# Tuning a nanobody against a lipocalin-like protein, one swap at a time

The surface this nanobody covers is a stretch of beta strands, bordered by loops and a bit of helix, where aliphatic and aromatic side chains mix with charged ones. It belongs to a lipocalin-like domain-containing protein from Cytophagales.

Target sequence: MHTKYISGLVLTLFCLMGTTCRQAPEALDPFYDKTWLHAVEEDSAEVEVYRPNTYAFPPSRGRTGFSLSADGTFRLFTIAPTDGLEEHPGRWKKVKDDVLRIRFAAEQPEGFDLQIISLAPDLLKIKKVPTKAP

Starting nanobody (VHH): QVQLQESGGGLVQPGGSLRLSCAASGSVSSILAMGWYRQPPGKQREWVATILPGGSAVYADSVKGRFAISRDNAKNTVYLQMNDLKPEDTAVYYCNAITFSRQSWGQGTQVTVSS

Modelled complex:
Amino acid sequence: MHTKYISGLVLTLFCLMGTTCRQAPEALDPFYDKTWLHAVEEDSAEVEVYRPNTYAFPPSRGRTGFSLSADGTFRLFTIAPTDGLEEHPGRWKKVKDDVLRIRFAAEQPEGFDLQIISLAPDLLKIKKVPTKAP
Amino acid sequence: QVQLQESGGGLVQPGGSLRLSCAASGSVSSILAMGWYRQPPGKQREWVATILPGGSAVYADSVKGRFAISRDNAKNTVYLQMNDLKPEDTAVYYCNAITFSRQSWGQGTQVTVSS
């Protein structure tokens, strides 16, 4: 006899209670569950600037970017050789107060550390740090 | 879970100052950033300022130069010093924390700027 139905039933009851759950207006999340696109024209030195995909970007051929979820999921969006966007699933974890470590399941692309320089709802400034830095 | 408790709101005359506090408790090691939002009467909640653990801060244009956000990491407390207050700064001010699981919000503290 498998107790998975009991666990699944509990999850189903939680989902069914979605109409009675604490209703919340769409939460303002300045960081998670956004598609951050590279605003390369705003970069300076080693600092990369990102804006949400809802930002009024100037016209471009395409933009690389990423998304983070609070559960530790990381998604990297790159321009594929076939001229489309390519998604690379990965994980992130906090390794210092302002540094996140990014790793990908297939070990491709190569992982990196991401230092948060500033964060606002429509603006994220980061610095990519090599994982092999001294 | 992170719990946030704001304090320091009140009634103040135009040109006056207030200092808001937000104490975080619970799973505070999961906090990635803290900040302040406000909801003016009849308007949507809007961002005010964010501070990172290292002390780097960023402000909305409407408050830049008048407000200063700071943090005491030992107390897990964030402060908002509000100077040169104007009637348009009247709002409920909410503390916010970005954590591993999701955003956490305080219950809010009322700031009223009135002559």

All structures and binding outcomes here are computational estimates, and none has been measured. Each design makes one swap in the template, meaning the best binder so far. Residues are numbered sequentially along each chain, not by an antibody scheme, and CDR1, CDR2 and CDR3 are the nanobody's variable loops.

## 1. Ser56Tyr

Binder Ser56, in CDR2, becomes a large aromatic residue. The starting nanobody has no reliable placement on the target, so the serine's contacts are unknown.

The design ranks worse, and the template stays as it is. The tyrosine version cannot be placed with confidence either, leaving no contacts to explain the drop.

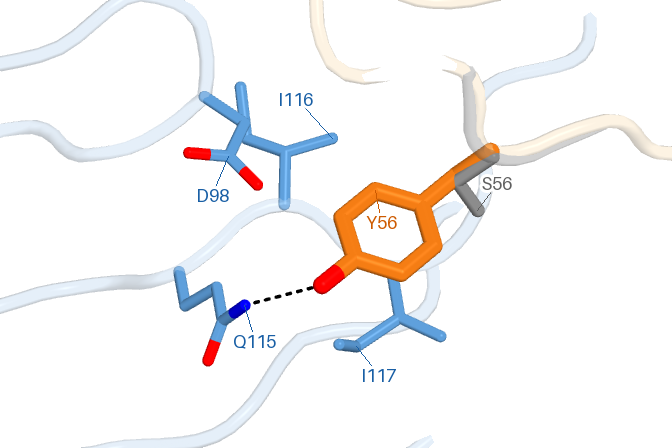
Ser56Tyr near target Asp98, Gln115, Ile116 and Ile117, with the old binder laid onto the new pose, the old side chain gray, the new one orange and target residues blue. Throughout, dashed lines are the polar contacts of just the one model drawn; the discussion ignores those that don't recur across predictions.

## 2. Ser56His

The same serine, still without known partners, becomes histidine, a smaller and more polar ring than tyrosine.

This swap is computed to be unfavorable, so Ser56 stays. The pose remains uncertain. Both rings doing worse may mean that the position prefers a small side chain.

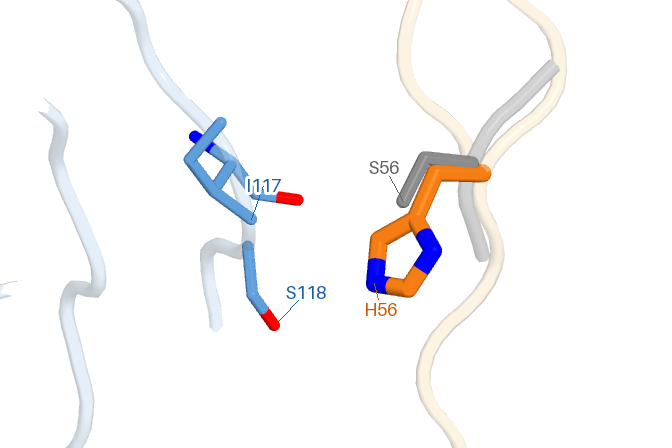
Ser56His beside target Ile117 and Ser118.

## 3. Val58Thr

Further along CDR2, threonine replaces Val58, whose contacts are likewise unresolved. The shape hardly changes, as one methyl group becomes a hydroxyl.

Predicted affinity rises, and Val58Thr enters the template. The binder now has a defined pose, in which Thr58 rests against target Leu119 and hydrogen bonds to its backbone. Valine's side chain cannot make that bond, which plausibly helps fix CDR2 against the strand.

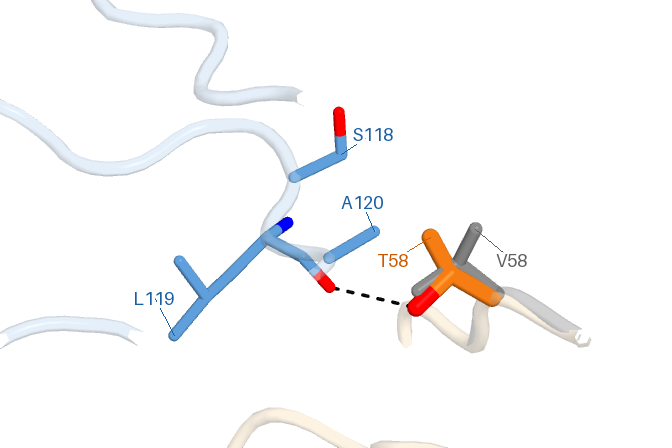
Val58Thr with target Ser118, Leu119 and Ala120, the old binder overlaid on the new pose.

## 4. Phe100Ile

In CDR3, Phe100 lies against target Trp92 and Lys94. Isoleucine trades its flat ring for a smaller, branched hydrocarbon.

The design is far more likely to bind, by the model, and becomes the template. Ile100 keeps both partners, while binder Leu52 gains contact with target Ile117. Tryptophan's ring and lysine's carbon chain offer a greasy surface, and a more compact residue there may let the whole nanobody seat better.

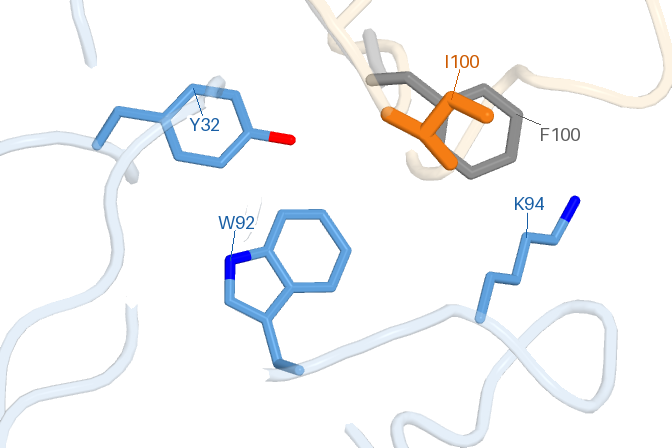
Phe100Ile among target Tyr32, Trp92 and Lys94.

## 5. Ser29Tyr

Ser29, in CDR1, hydrogen bonds to target Lys94 through its own backbone. Here it becomes tyrosine.

The ranking is about the same, and the template keeps serine. Tyr29 makes the same bond, which needs no particular side chain and probably accounts for the tolerance.

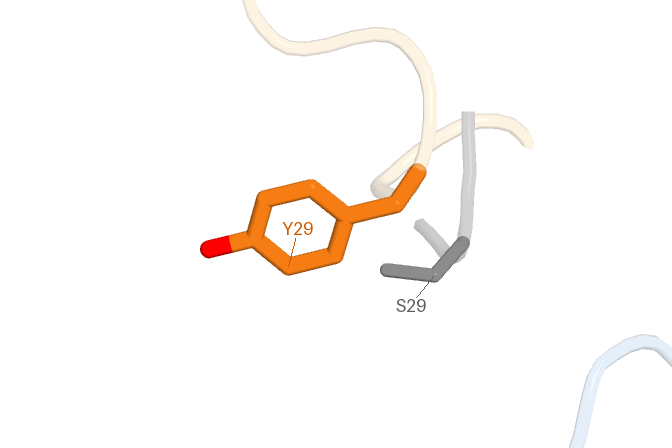
Ser29Tyr, with no target residue close enough to draw.

## 6. Leu32Lys

Binder Leu32, also in CDR1, presses against target Trp92 and Lys94. Lysine puts a positive charge in its place.

Predicted affinity falls sharply, and the swap is dropped. The model no longer settles on a pose. A likely cause is the cost of burying a charge on a hydrophobic patch, especially beside the target's own positive Lys94.

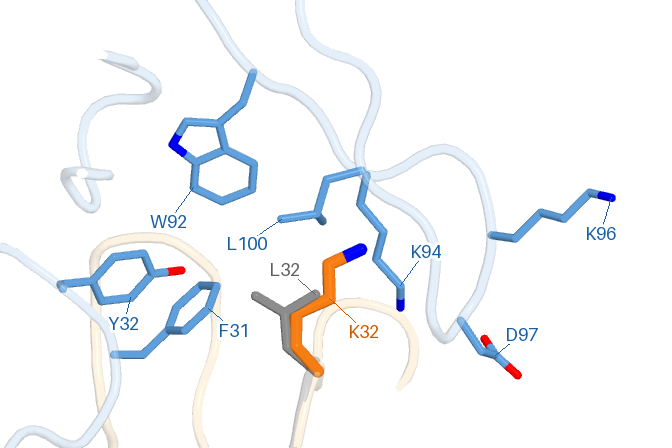
Leu32Lys laid onto the earlier design's pose, near target Phe31, Tyr32, Trp92 and Lys94.

## 7. Thr58Tyr

Binder Thr58 touches target Leu119 and bonds to its backbone. Tyrosine also offers a hydroxyl, at the far end of a ring.

This design ranks far worse, so Thr58 remains. The binder loses its reliable placement. Presumably the tyrosine reaches too far to make the same bond, and its ring crowds the strand.

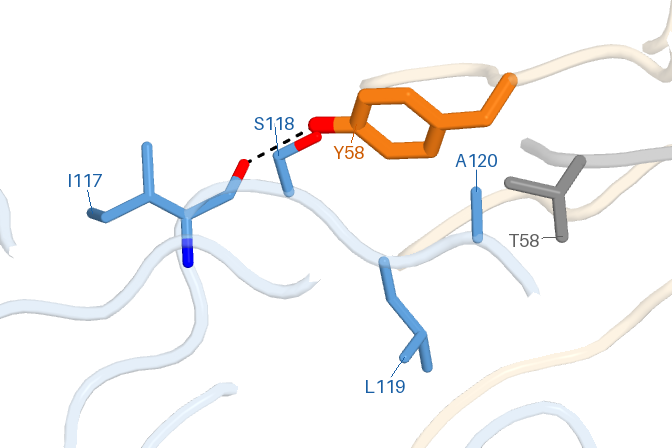
Thr58Tyr alongside target Ile117, Ser118, Leu119 and Ala120.

## 8. Ala33Ser

Ala33, in CDR1, only grazes target Leu119. Serine adds a single oxygen atom.

The swap is expected to reduce affinity greatly and is not kept. Ser33 grazes Leu119 just as alanine does, so the contacts do not explain the loss. One possibility is that the hydroxyl sits in a tight, nonpolar space without a bonding partner.

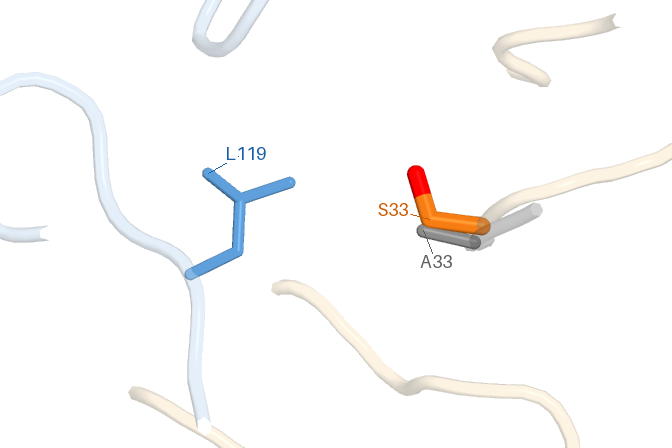
Ala33Ser next to target Leu119.

## 9. Arg102Gly

Arg102, in CDR3, makes only glancing contact with target Ala70. Glycine removes its long, charged side chain altogether.

The change is computed to be favorable and joins Val58Thr + Phe100Ile in the template. Gly102 lightly brushes target Tyr32 and Ala70, and binder Thr58 now also meets target Ala120. Since glycine adds so little contact itself, the benefit may come from shedding bulk or letting the loop bend more freely.

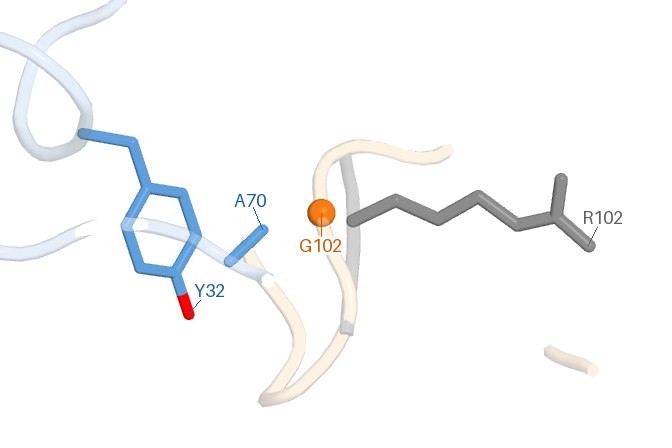
Arg102Gly near target Tyr32 and Ala70.

## 10. Leu52Ile

Leu52, in CDR2, lies across target Ile116, Ile117 and Ser118. Isoleucine moves the side chain's branch closer to the backbone.

Predicted affinity holds roughly steady, and leucine stays. Ile52 no longer leans on Ser118 but still covers both target isoleucines, suggesting that this hydrophobic contact is the part that counts.

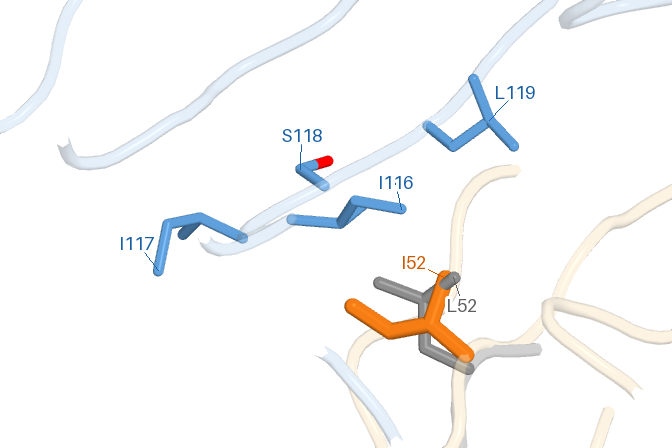
Leu52Ile against target Ile116, Ile117, Ser118 and Leu119.

## 11. Leu32Ile

In the current template, binder Leu32 rests on target Lys94. Isoleucine offers the same volume in a different shape.

The two rank about equally, leaving the template unchanged. Ile32 contacts target Trp92 as well as Lys94, but binder Ile31 loses its backbone hydrogen bond to Lys94. The gain and loss may cancel.

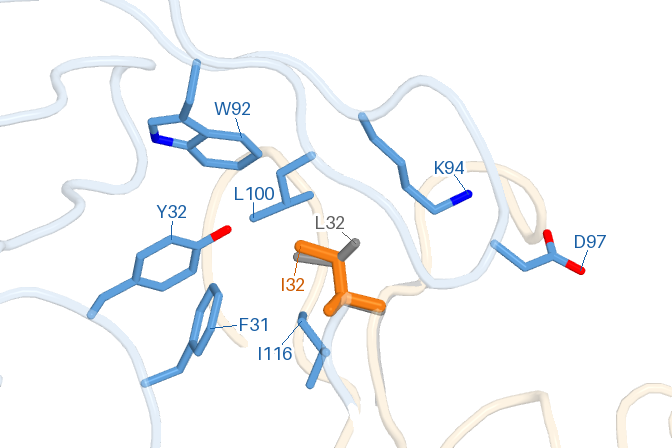
Leu32Ile with surrounding target residues, including Phe31, Trp92 and Lys94.

## 12. Ala33Gly

Glycine strips the methyl group from binder Ala33, which just reaches target Leu119.

By the model, binding is about as likely as before, and alanine is retained. Gly33 has no consistent target contact, so the methyl seems to contribute little. Set beside Ala33Ser, this suggests that the position tolerates empty space better than added size or polarity.

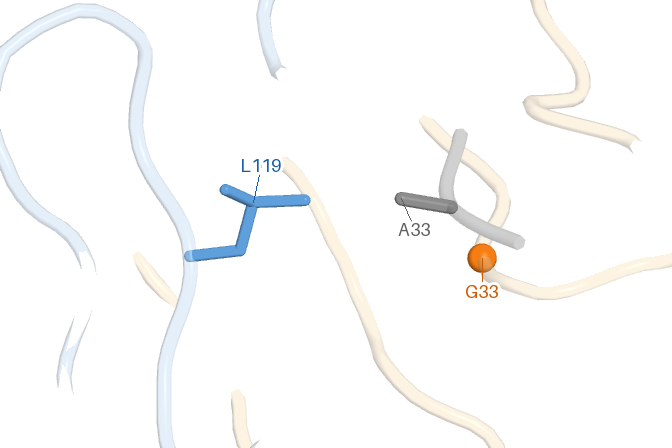
Ala33Gly beside target Leu119.

## 13. Ser30Lys

Ser30, in CDR1, sits at the very edge of contact with target Lys94. The swap makes it a lysine too.

The computed effect is neutral, and Ser30 stays. Lys30 finds no stable partner, and binder Ile31 loses its backbone bond to target Lys94. Unlike a lysine at binder position 32, this one can probably keep its charge in water.

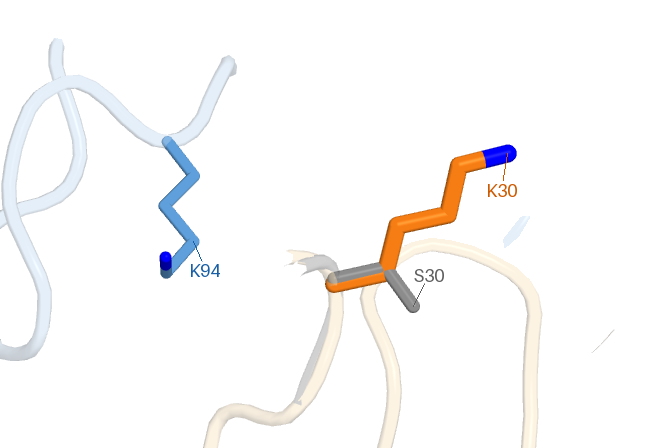
Ser30Lys near target Lys94.

## 14. Leu32Trp

Binder Leu32, lying against target Lys94, now becomes tryptophan, the largest side chain.

The swap is computed to be strongly unfavorable and is discarded. Trp32 itself is well connected, touching target Phe31, Lys94, Ile116 and Leu119 and hydrogen bonding to target Tyr32. Elsewhere, though, binder Thr58 loses target Ala120, and binder Ile100 loses target Trp92. The ring may act as a wedge, collecting local contacts while disturbing the wider fit.

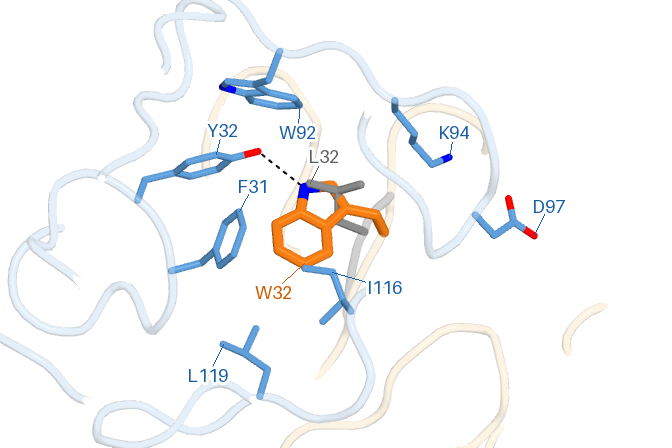
Leu32Trp amid target Phe31, Tyr32, Trp92, Lys94, Ile116 and Leu119.

## 15. Gln103Asn

Gln103, in CDR3, nestles against target Asp29 and hydrogen bonds to it. Asparagine carries the same amide on a shorter arm.

Predicted affinity is essentially unchanged, so the template keeps glutamine. Asn103 holds the bond without the close packing, and binder Thr58 slips off target Ala120. The amide appears to matter more than its exact reach.

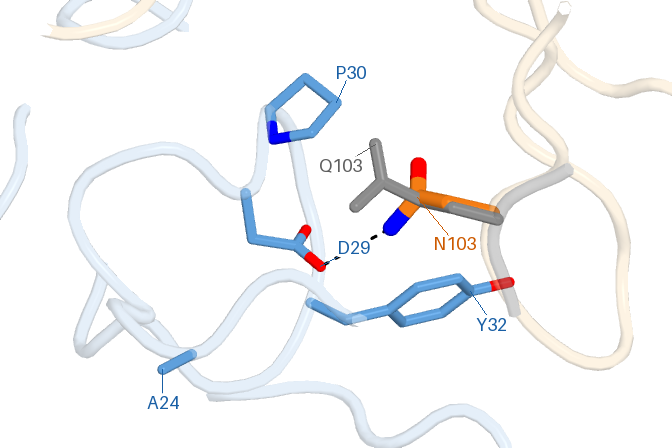
Gln103Asn with target Ala24, Asp29, Pro30 and Tyr32.

## 16. Leu52Gly

Glycine deletes the side chain with which binder Leu52 covers target Ile116, Ile117 and Ser118.

The model rates this design less likely to bind, and Leu52 remains. Gly52 makes no lasting contact, although neighboring Pro53 picks up target Asp98 and Ile116. That apparently cannot replace the hydrophobic cover that leucine or isoleucine gives the strand.

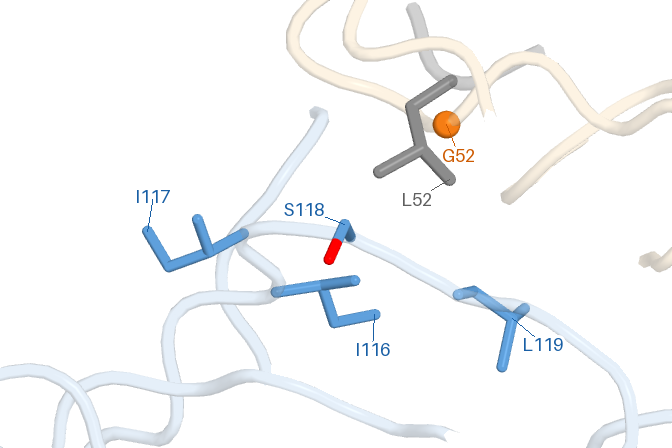
Leu52Gly facing target Ile116, Ile117, Ser118 and Leu119.

## 17. Leu32Val

Valine shortens binder Leu32, the neighbor of target Lys94, by one carbon.

The design ranks level with the template and is not carried forward. Val32 leans on target Phe31 instead. The backbone of binder Gly54 gains a hydrogen bond to target Asp98, while binder Thr58 loses target Ala120. The interface seems able to adjust around a modest aliphatic side chain here.

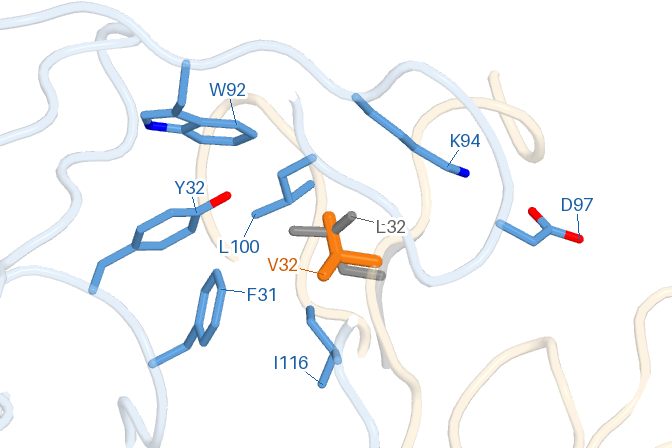
Leu32Val near target Phe31, Tyr32, Trp92 and Lys94.

## 18. Thr58Asn

Binder Thr58 bonds to the backbone of target Leu119 and sits against Leu119 and Ala120. Asparagine offers an amide in place of the hydroxyl.

Little change in affinity is expected, and threonine stays. Asn58 keeps the backbone bond and the Ala120 contact, trading the packing against Leu119 for a hydrogen bond to target Ser118. Binder Trp105 also gains contact with target Leu28. A compact polar group that reaches the backbone is probably what threonine and asparagine share, and what valine and tyrosine lack.

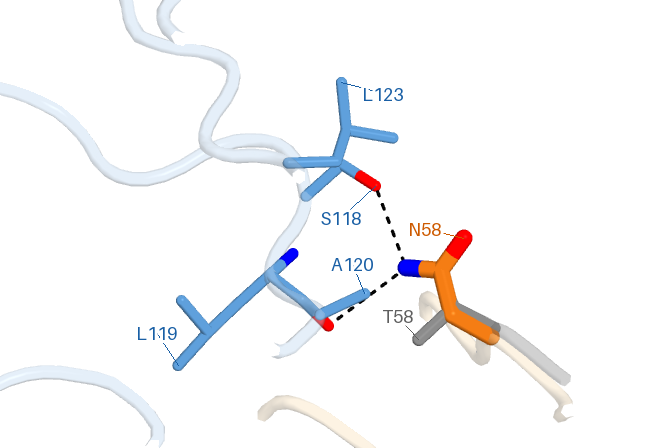
Thr58Asn beside target Ser118, Leu119, Ala120 and Leu123.

## The resulting nanobody

The best binder is design 9, Val58Thr + Phe100Ile + Arg102Gly. It ranks far better than the start, and its predicted interface is confident.

Final sequence: QVQLQESGGGLVQPGGSLRLSCAASGSVSSILAMGWYRQPPGKQREWVATILPGGSATYADSVKGRFAISRDNAKNTVYLQMNDLKPEDTAVYYCNAITISGQSWGQGTQVTVSS

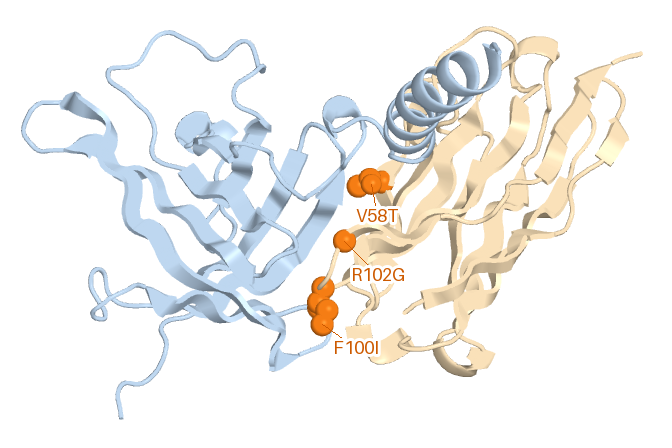
The whole final complex, with the target pale blue, the binder pale orange and the side chains of Val58Thr + Phe100Ile + Arg102Gly as orange spheres.

## What this target wants from a binder

Along the target strand from Ile116 to Ala120, the predictions favor hydrophobic cover combined with hydrogen bonds to the backbone. That means leucine or isoleucine at binder position 52, and threonine or asparagine at 58. Binder Ser56 bonds to the backbone of target Ile117 in the final model, which may be why rings rank worse there.

Around target Trp92 and Lys94, the model prefers medium-sized aliphatic side chains: isoleucine over phenylalanine at binder position 100, and leucine, isoleucine or valine at 32. Binder residues 29 and 31 hold Lys94 through their backbones, and positions 29 and 30 each tolerate the larger residue tried.

By the target's loops, the predictions favor glycine over arginine at binder position 102 and accept either amide at 103, facing target Asp29. Binder Ile98 and Thr99 engage the target's Pro30 to Tyr32 stretch, while framework Tyr37 and Arg45 meet target Leu28, and framework Trp47 covers target Ala120 and Pro121. No swap tests those contacts.

The changes to avoid, by these predictions, are lysine or tryptophan at binder position 32, serine at 33, glycine at 52, and the aromatic rings tried at 56 and 58. At the close-fitting positions, the model favors compact side chains that match the local chemistry, even over larger ones that touch more of the target.